# Nanobody variants against a Streptomyces YrhB family protein

The target is a YrhB family protein from Streptomyces, possibly a single domain of it.

Target sequence: MIEREAAVRAVEEQLERDYQQWRAVSVNATRMAVVRVEEHELVWIVSWQSEEFVRTRNSGYMLVGNGPYLVDRVDGGLHQIGVVR

Starting nanobody, numbered sequentially along the chain: QLQLVESGGGLVQPGGSLRLSCEASGFTSSITYNWWYRQAPGKQRELVAFIRITGSTNYADSVKGRFTISRDNAKNTVYLQMNSLRPEDTAIYYCAKRLILDTDGDTYWGKGTPVTVSS

Predicted complex (target, then binder):
Amino acid sequence: MIEREAAVRAVEEQLERDYQQWRAVSVNATRMAVVRVEEHELVWIVSWQSEEFVRTRNSGYMLVGNGPYLVDRVDGGLHQIGVVR
Amino acid sequence: QLQLVESGGGLVQPGGSLRLSCEASGFTSSITYNWWYRQAPGKQRELVAFIRITGSTNYADSVKGRFTISRDNAKNTVYLQMNSLRPEDTAIYYCAKRLILDTDGDTYWGKGTPVTVSS
């Protein structure tokens, strides 16, 4: 079973990859950080936001339209929930 | 009782070094973000250095290459190694910590440790 800290570390690594992709195409890219981690039977739900929001809690830094990551508790598989189309 | 205590500040000549420590007590989880702010008189608070749960770091451009944030989880302590200090690094330095919980967690700050860089 994947533990809480391991799930958070996996998502942080993915957020760094996401940031590098984003910064390659936008001067407005900002680094991202984990907000909370929720336990469910089969997954960890890992919500994230901009680093500045995490540090300041100022809603002006909140990203919109972003979904959390799910981490499979059995195999560590990572899936992102996006905006529903 | 959750508490952060900074130490290691002081007066140092330009080009000198200081190591700040931020000792945490009462925290039971290592799933935390840790960072340093600084604030000089008449200026806005400035992020200096940030260390993530994975240990990866980022720095303000003004200190990159000169300052290093690190942590020792066994001692519940976060450090800021400051090398090649300049007069513009003069400020009160604050450490901060945020817990990652299943709900929105709290942020804790220390009371600050002053650093003066002057000849």
């Amino acid at each position: 079973m994947i533990e809480r800290e391991a799930a958070v570390r996996a998502v942080e690594e993915q957020l760094e990859r996401d940031y590098q992709q984003w910064r390659a195409v936008s001067v407005n890219a900002t680094r991202m950080a984990v907000v909370r981690v929720e336990e469910h039977e089969l997954v960890w739900i890992v919500s994230w936001q901009s680093e500045e929001f995490v540090r300041t809690r100022n809603s002006g830094y909140m990203l919109v339209g972003n979904g959390p990551y799910l981490v499979d508790r059995v195999d560590g598989g990572l899936h992102q929930i996006g905006v529903v189309r | 009782q959750l508490q952060l205590v900074e130490s290691g500040g002081g007066l140092v000549q330009p080009g000198g070094s200081l190591r700040l420590s931020c000792e945490a007590s009462g925290f039971t989880s290592s799933i935390t973000y840790n960072w340093w702010y600084r604030q000089a008189p008449g200026k806005q608070r400035e992020l200096v250095a940030f260390i993530r749960i994975t240990g990866s770091t980022n720095y303000a451009d003004s200190v990159k290459g000169r300052f290093t944030i690190s942590r020792d989880n066994a001692k519940n302590t976060v450090y800021l190694q400051m090398n090649s200090l300049r007069p513009e690094d003069t400020a009160i330095y604050y450490c901060a910590k945020r817990l990652i919980l299943d709900t929105d967690g709290d942020t804790y700050w220390g009371k600050g440790t002053p650093v003066t860089v002057s000849s």

All structures and changes in binding here are computational predictions, not measured results.

## CDR1 and CDR2 against the target helices

The first variant is R52E, in the nanobody's CDR2. R52 forms a salt bridge with target E51 and rests against E12, though it also lies near the like-charged R31. The swap is strongly disfavored by the calculation, and no reliable complex emerges. A carboxylate here probably repels the target glutamates, outweighing any attraction to R31.

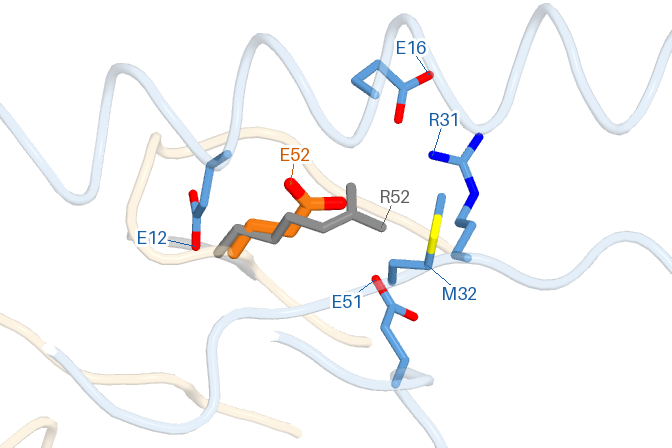
R52E laid onto the earlier design's pose, with the old side chain in gray, the new one in orange, and target E12, E16, R31, M32 and E51 in blue. In every panel, a dashed line is a polar contact in that particular model; the text counts only contacts that most of the models share.

I31Y changes a CDR1 residue that sits against R4, E5 and V8 on the target's first helix. It scores far below the starting design. The model cannot place this variant with confidence, so it is only an inference that a tyrosine ring is too bulky for the spot.

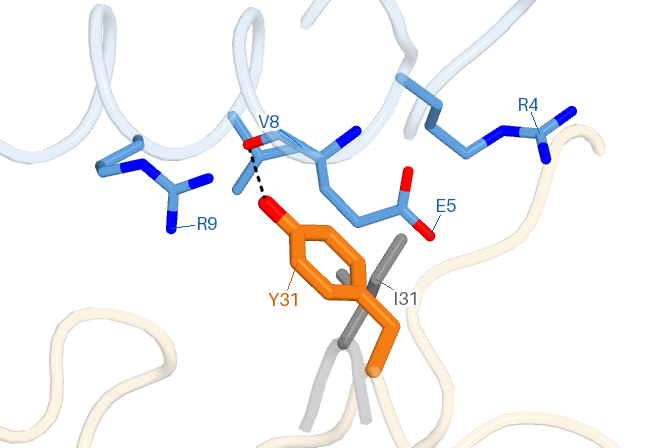
I31Y beside target R4, E5, V8 and R9.

Also in CDR1, W35E replaces a tryptophan lying against target R55. This is predicted to impair binding severely, and the binding mode becomes uncertain. Glutamate could in principle pair with arginine, but it likely cannot replace the broad surface that an indole offers.

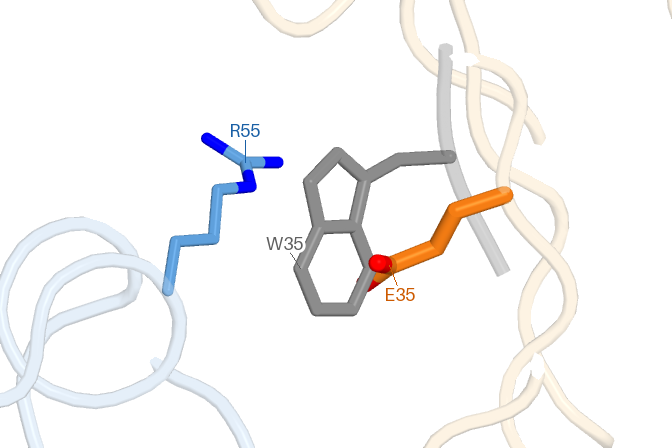
W35E with target R55.

T54R returns to CDR2, where the threonine touches target R9 and E12 and hydrogen-bonds to E12 through both side chain and backbone. The variant comes out far behind in the prediction, with no dependable pose. Losing the hydroxyl and bringing a long, positive side chain close to R9 are both plausible costs.

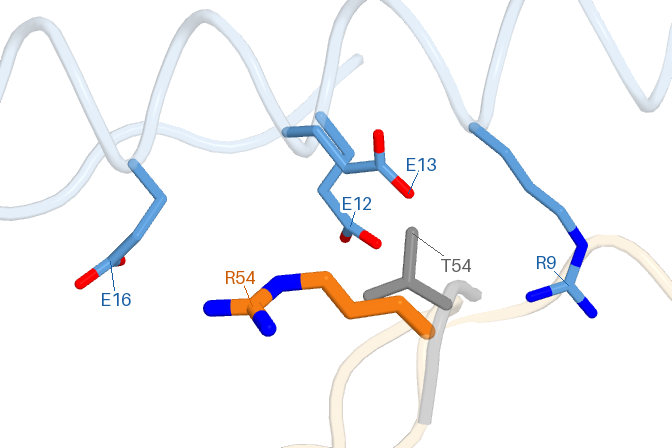
T54R near target R9, E12, E13 and E16.

## CDR3 near target V54 and R57

In CDR3, D104Y replaces an aspartate that makes a salt bridge with target R57. The swap is computed to be highly unfavorable, so the starting design stays in place. There is no trustworthy structure to inspect, and either the missing charge or the added ring could be responsible.

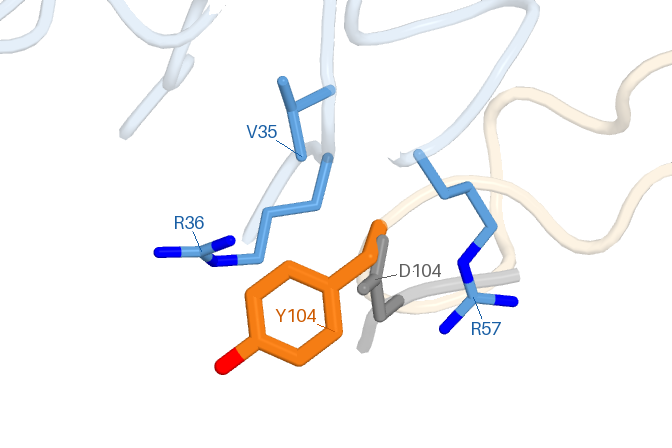
D104Y laid onto the earlier design's pose, with target V35, R36 and R57.

R98F alters a CDR3 arginine that leans on target V54 while sitting close to the positive R57. It scores far above the starting design and becomes the best design so far.

F98 contacts target V35 as well as V54. Nearby, binder G105 gains a backbone-to-backbone hydrogen bond with V35, and binder T107 bonds to the backbone of V54, although binder Y33 loses touch with that valine. The likely explanation is that phenylalanine removes a charge repulsion and covers a hydrophobic patch, letting the loop settle against the target.

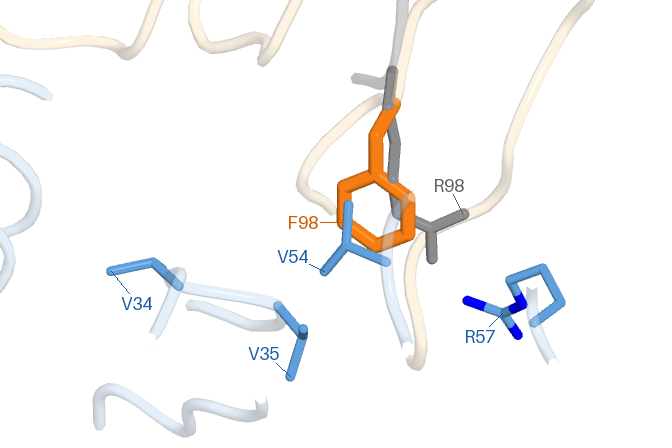
R98F among target V34, V35, V54 and R57.

With F98 carried forward, binder D104 now pairs with target R36, and the next swap is D104Q. The prediction is essentially unchanged, so the aspartate stays. Glutamine only grazes target V35, R36, F53 and R57. The salt bridge thus seems dispensable in this background, which suggests that bulk may have been the trouble with tyrosine, though that swap was made before R98F.

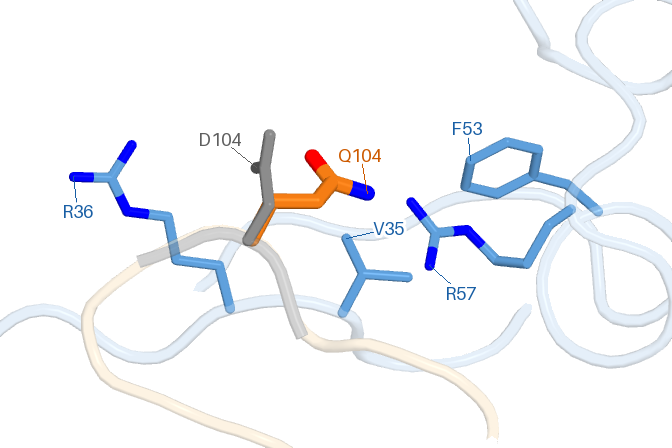
D104Q with target V35, R36, F53 and R57.

F98M puts a flexible hydrophobic chain in place of the ring spanning target V35 and V54. The calculation disfavors it, and F98 is kept. Methionine holds on to V54 alone, and the backbone bond between binder G105 and target V35 disappears. Being nonpolar is apparently not enough: the ring's breadth may be what holds the loop against the strand.

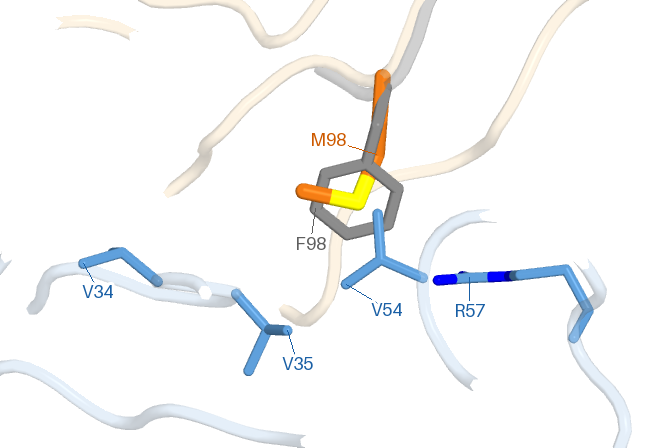
F98M next to target V34, V35, V54 and R57.

## Aromatic and aliphatic contacts in CDR1 and CDR2

F50L changes the CDR2 phenylalanine that lies across target E51 and R55. The variant scores far below the best design so far. Leucine hardly reaches either residue, and binder Y33, R52 and T54 lose their packing against target V34, E12 and R9, respectively. That spread suggests the ring helps seat this whole face of the nanobody.

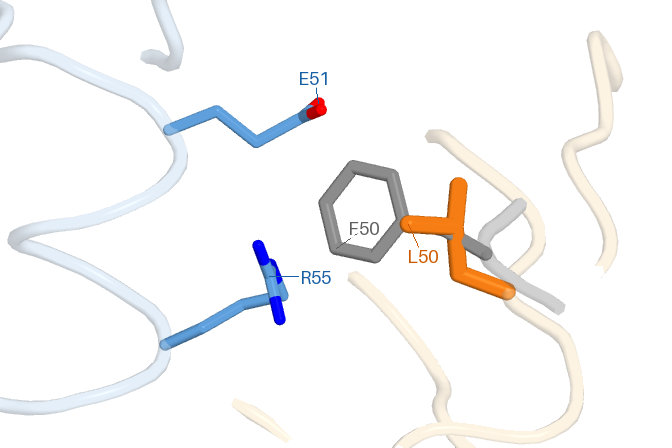
F50L with target E51 and R55.

Y33V acts on a CDR1 tyrosine that nestles against target E12, A33 and V34, hydrogen-bonding to E12 and to the V34 backbone. It is predicted to impair binding greatly. Valine makes only glancing contact with target E12 and V54, presumably because it is too short to fill the site, and it has no hydroxyl to supply the bonds.

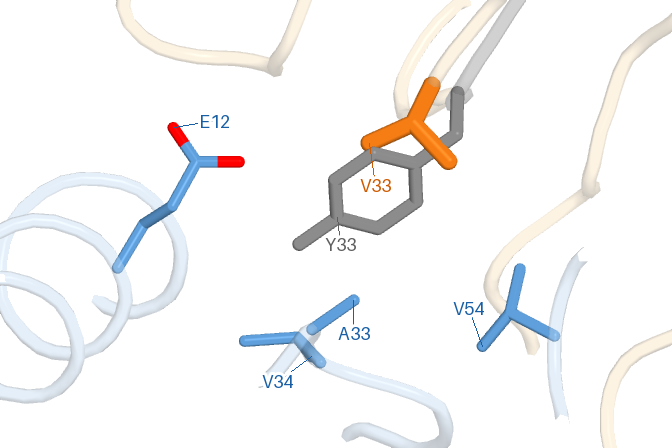
Y33V near target E12, A33, V34 and V54.

Y33F keeps the same ring and removes just the hydroxyl that bonds to target E12 and V34. This too comes out far behind in the prediction.

F33 retains contact only with target A33. The interface shifts around it: binder S30, I100 and D102 pick up contacts, while others are lost, including the backbone bond from binder L101 to target V37. The hydroxyl appears to fix the ring in position, and perhaps the surrounding loops with it.

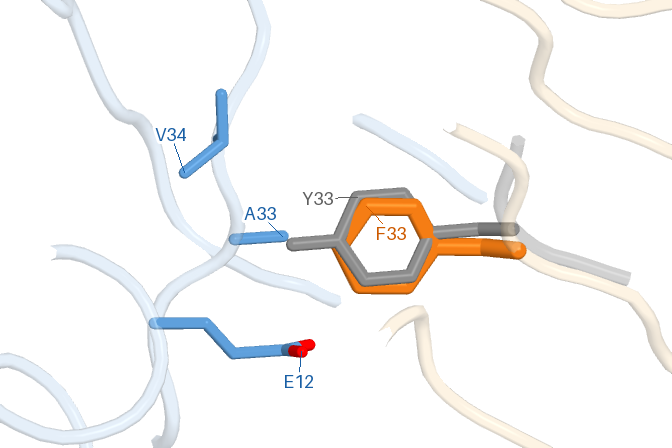
Y33F with target E12, A33 and V34.

I31W places the largest aromatic side chain where isoleucine meets target R4, E5 and V8. The calculation strongly disfavors it. Tryptophan still touches R4 and E5 but misses V8, and binder I53 loses a backbone hydrogen bond to target R9. A new contact between binder W109 and target R57 does not make up for this. As with tyrosine, a large ring seems to fit poorly against the helix.

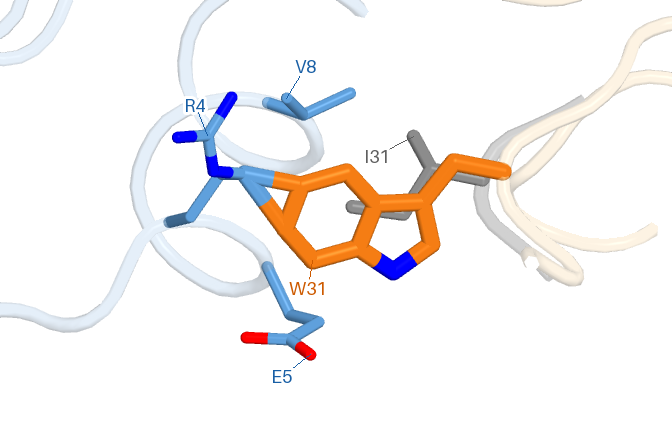
I31W beside target R4, E5 and V8.

W35Y trades the tryptophan next to target R55 for a smaller, more polar aromatic. It is computed to be very unfavorable and yields no convincing bound arrangement. Taken with W35E, this hints that the site depends on the size or shape of the indole.

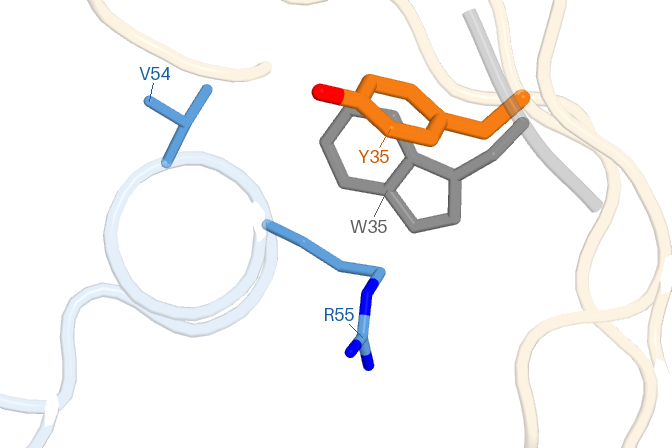
W35Y with target V54 and R55.

I31L moves a branch in the side chain facing target R4, E5 and V8 without changing its size. The variant comes out ahead in the prediction, so L31 joins F98 in the best design so far. Leucine touches the same residues, and the contacts alone do not explain the gain. Its shape may simply follow the helix surface better.

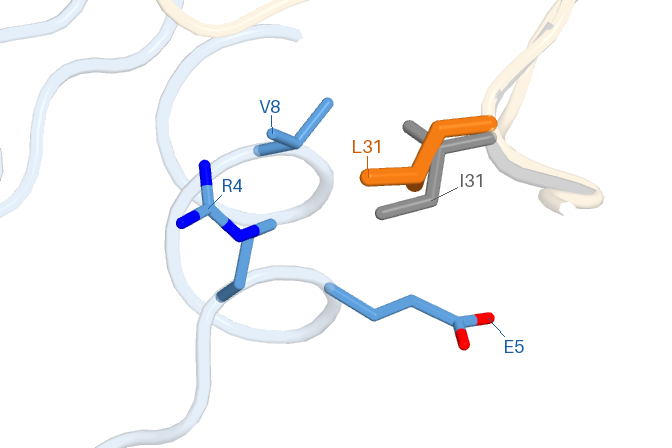
I31L against target R4, E5 and V8.

Y33F is now tried in the L31 background, where the tyrosine still contacts target A33 and bonds to E12 and the V34 backbone. Again it scores far below the best design so far. The ring keeps A33 and V34 this time, but the hydrogen bonds and the E12 contact are gone, and CDR3 loses contacts with target R36 and V37. The same result in both backgrounds strengthens the case for the hydroxyl.

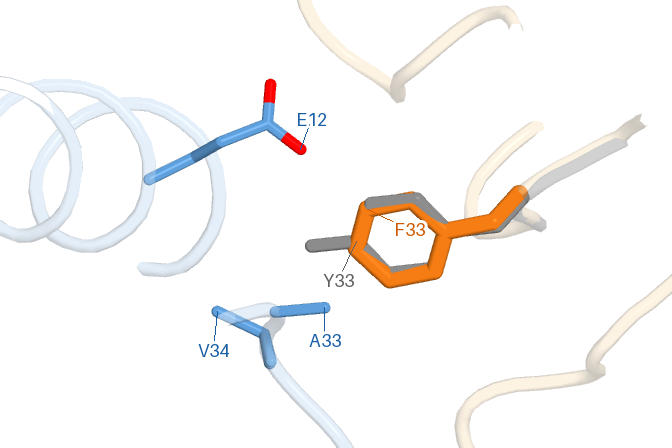
Y33F shown with target E12, A33 and V34.

## CDR3 along the target strand

I100E introduces a negative charge where the binder's isoleucine lies along target V34, R36 and V37. The swap is heavily disfavored by the calculation. Glutamate forms no salt bridge with R36 and merely brushes target R4, while binder L31 loses its contact with R4 and binder R52 its contact with target E12. Despite the nearby arginines, this site seems to call for a nonpolar group.

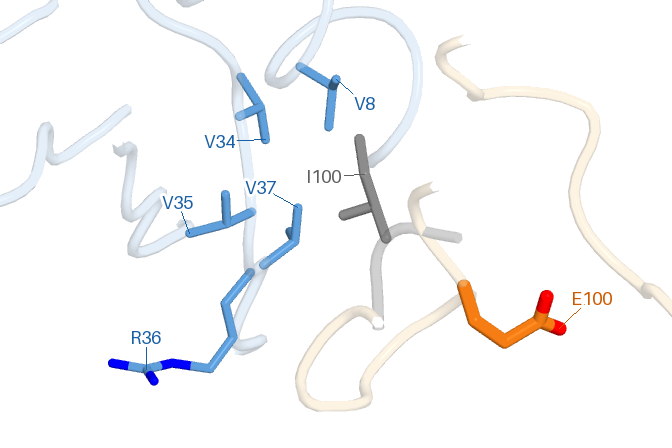
I100E among target V8, V34, V35, R36 and V37.

L101E puts the same charge one position along, on a residue whose backbone hydrogen-bonds to the backbone of target V37. It scores about level with the best design so far, and leucine is retained. The V37 bond survives, although binder D102 loses a backbone bond to target R36. Position 101 probably tolerates the swap because its main chain does the work.

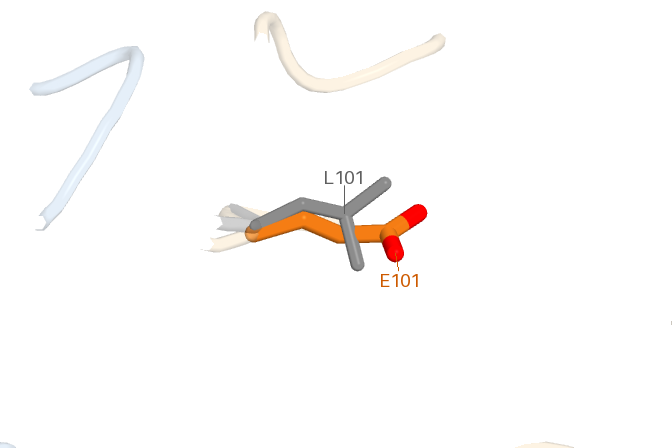
L101E, with no target residue near enough to be drawn.

I100V trims one carbon from the side chain touching target V34, R36 and V37. This is predicted to improve binding, and V100 is carried forward. Valine keeps V34 and R36 but gives up V37, and binder I53 no longer packs against target E12. Those losses do not account for the gain. Possibly the smaller side chain, still nonpolar and β-branched, fits more easily beside the strand.

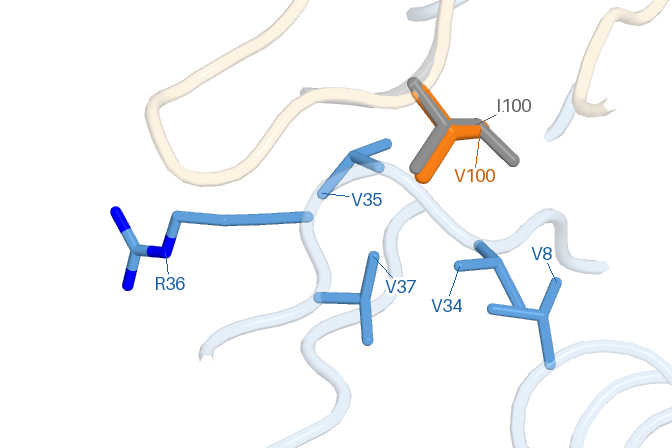
I100V with target V8, V34, V35, R36 and V37.

## CDR1 beside target V54 and R55

W35F substitutes a plain phenyl ring for the tryptophan, which in the best design so far covers both target V54 and R55. The variant comes out far behind in the prediction. Phenylalanine stays against R55 but no longer reaches V54. This fits the glutamate and tyrosine results, with the full indole surface apparently needed here.

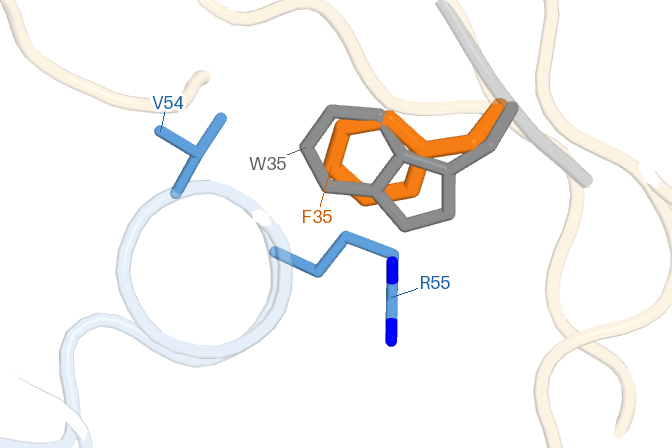
W35F near target V54 and R55.

## The interface as a whole

The best design overall carries I31L, R98F and I100V. It scores far above the starting nanobody, and its interface is predicted with confidence.

Final sequence: QLQLVESGGGLVQPGGSLRLSCEASGFTSSLTYNWWYRQAPGKQRELVAFIRITGSTNYADSVKGRFTISRDNAKNTVYLQMNSLRPEDTAIYYCAKFLVLDTDGDTYWGKGTPVTVSS

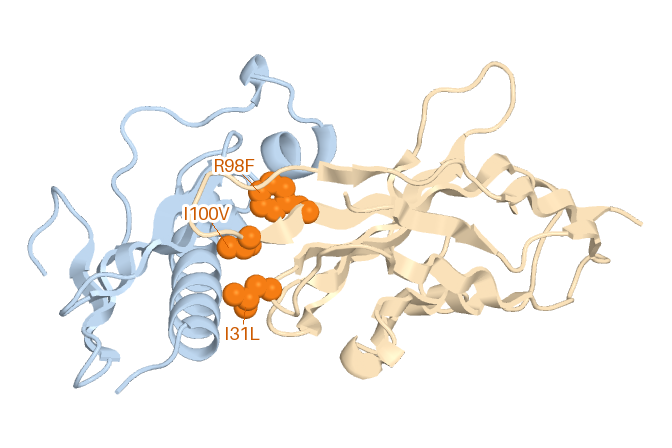
The whole final complex, with the target in pale blue, the binder in pale orange and the side chains that differ from the start as orange spheres.

Against this target, the predictions favor a binder with a specific set of aromatics. Y33 supplies a hydroxyl to target E12 and the V34 backbone, W35 and F50 cover the helix bearing target E51, V54 and R55, and F98 spans target V35 and V54. Smaller side chains are disfavored at each of these positions, as is arginine at 98, close to target R57.

Around that core, the calculation prefers modest aliphatic residues: leucine at binder position 31, against the first helix, and valine at 100, along the strand. Large rings at 31 and a negative charge at 100 are the things to avoid. The target's E51 and E12 are best served, among the options tried, by the positive charge of binder R52 and the small, hydrogen-bonding T54.

Along the target strand, the favored design makes backbone hydrogen bonds from binder L101 and G105 to target V37 and V35. Side chains have more freedom here, with glutamate at 101 and glutamine at 104 predicted to leave binding about the same, though a bulky tyrosine at 104 is disfavored.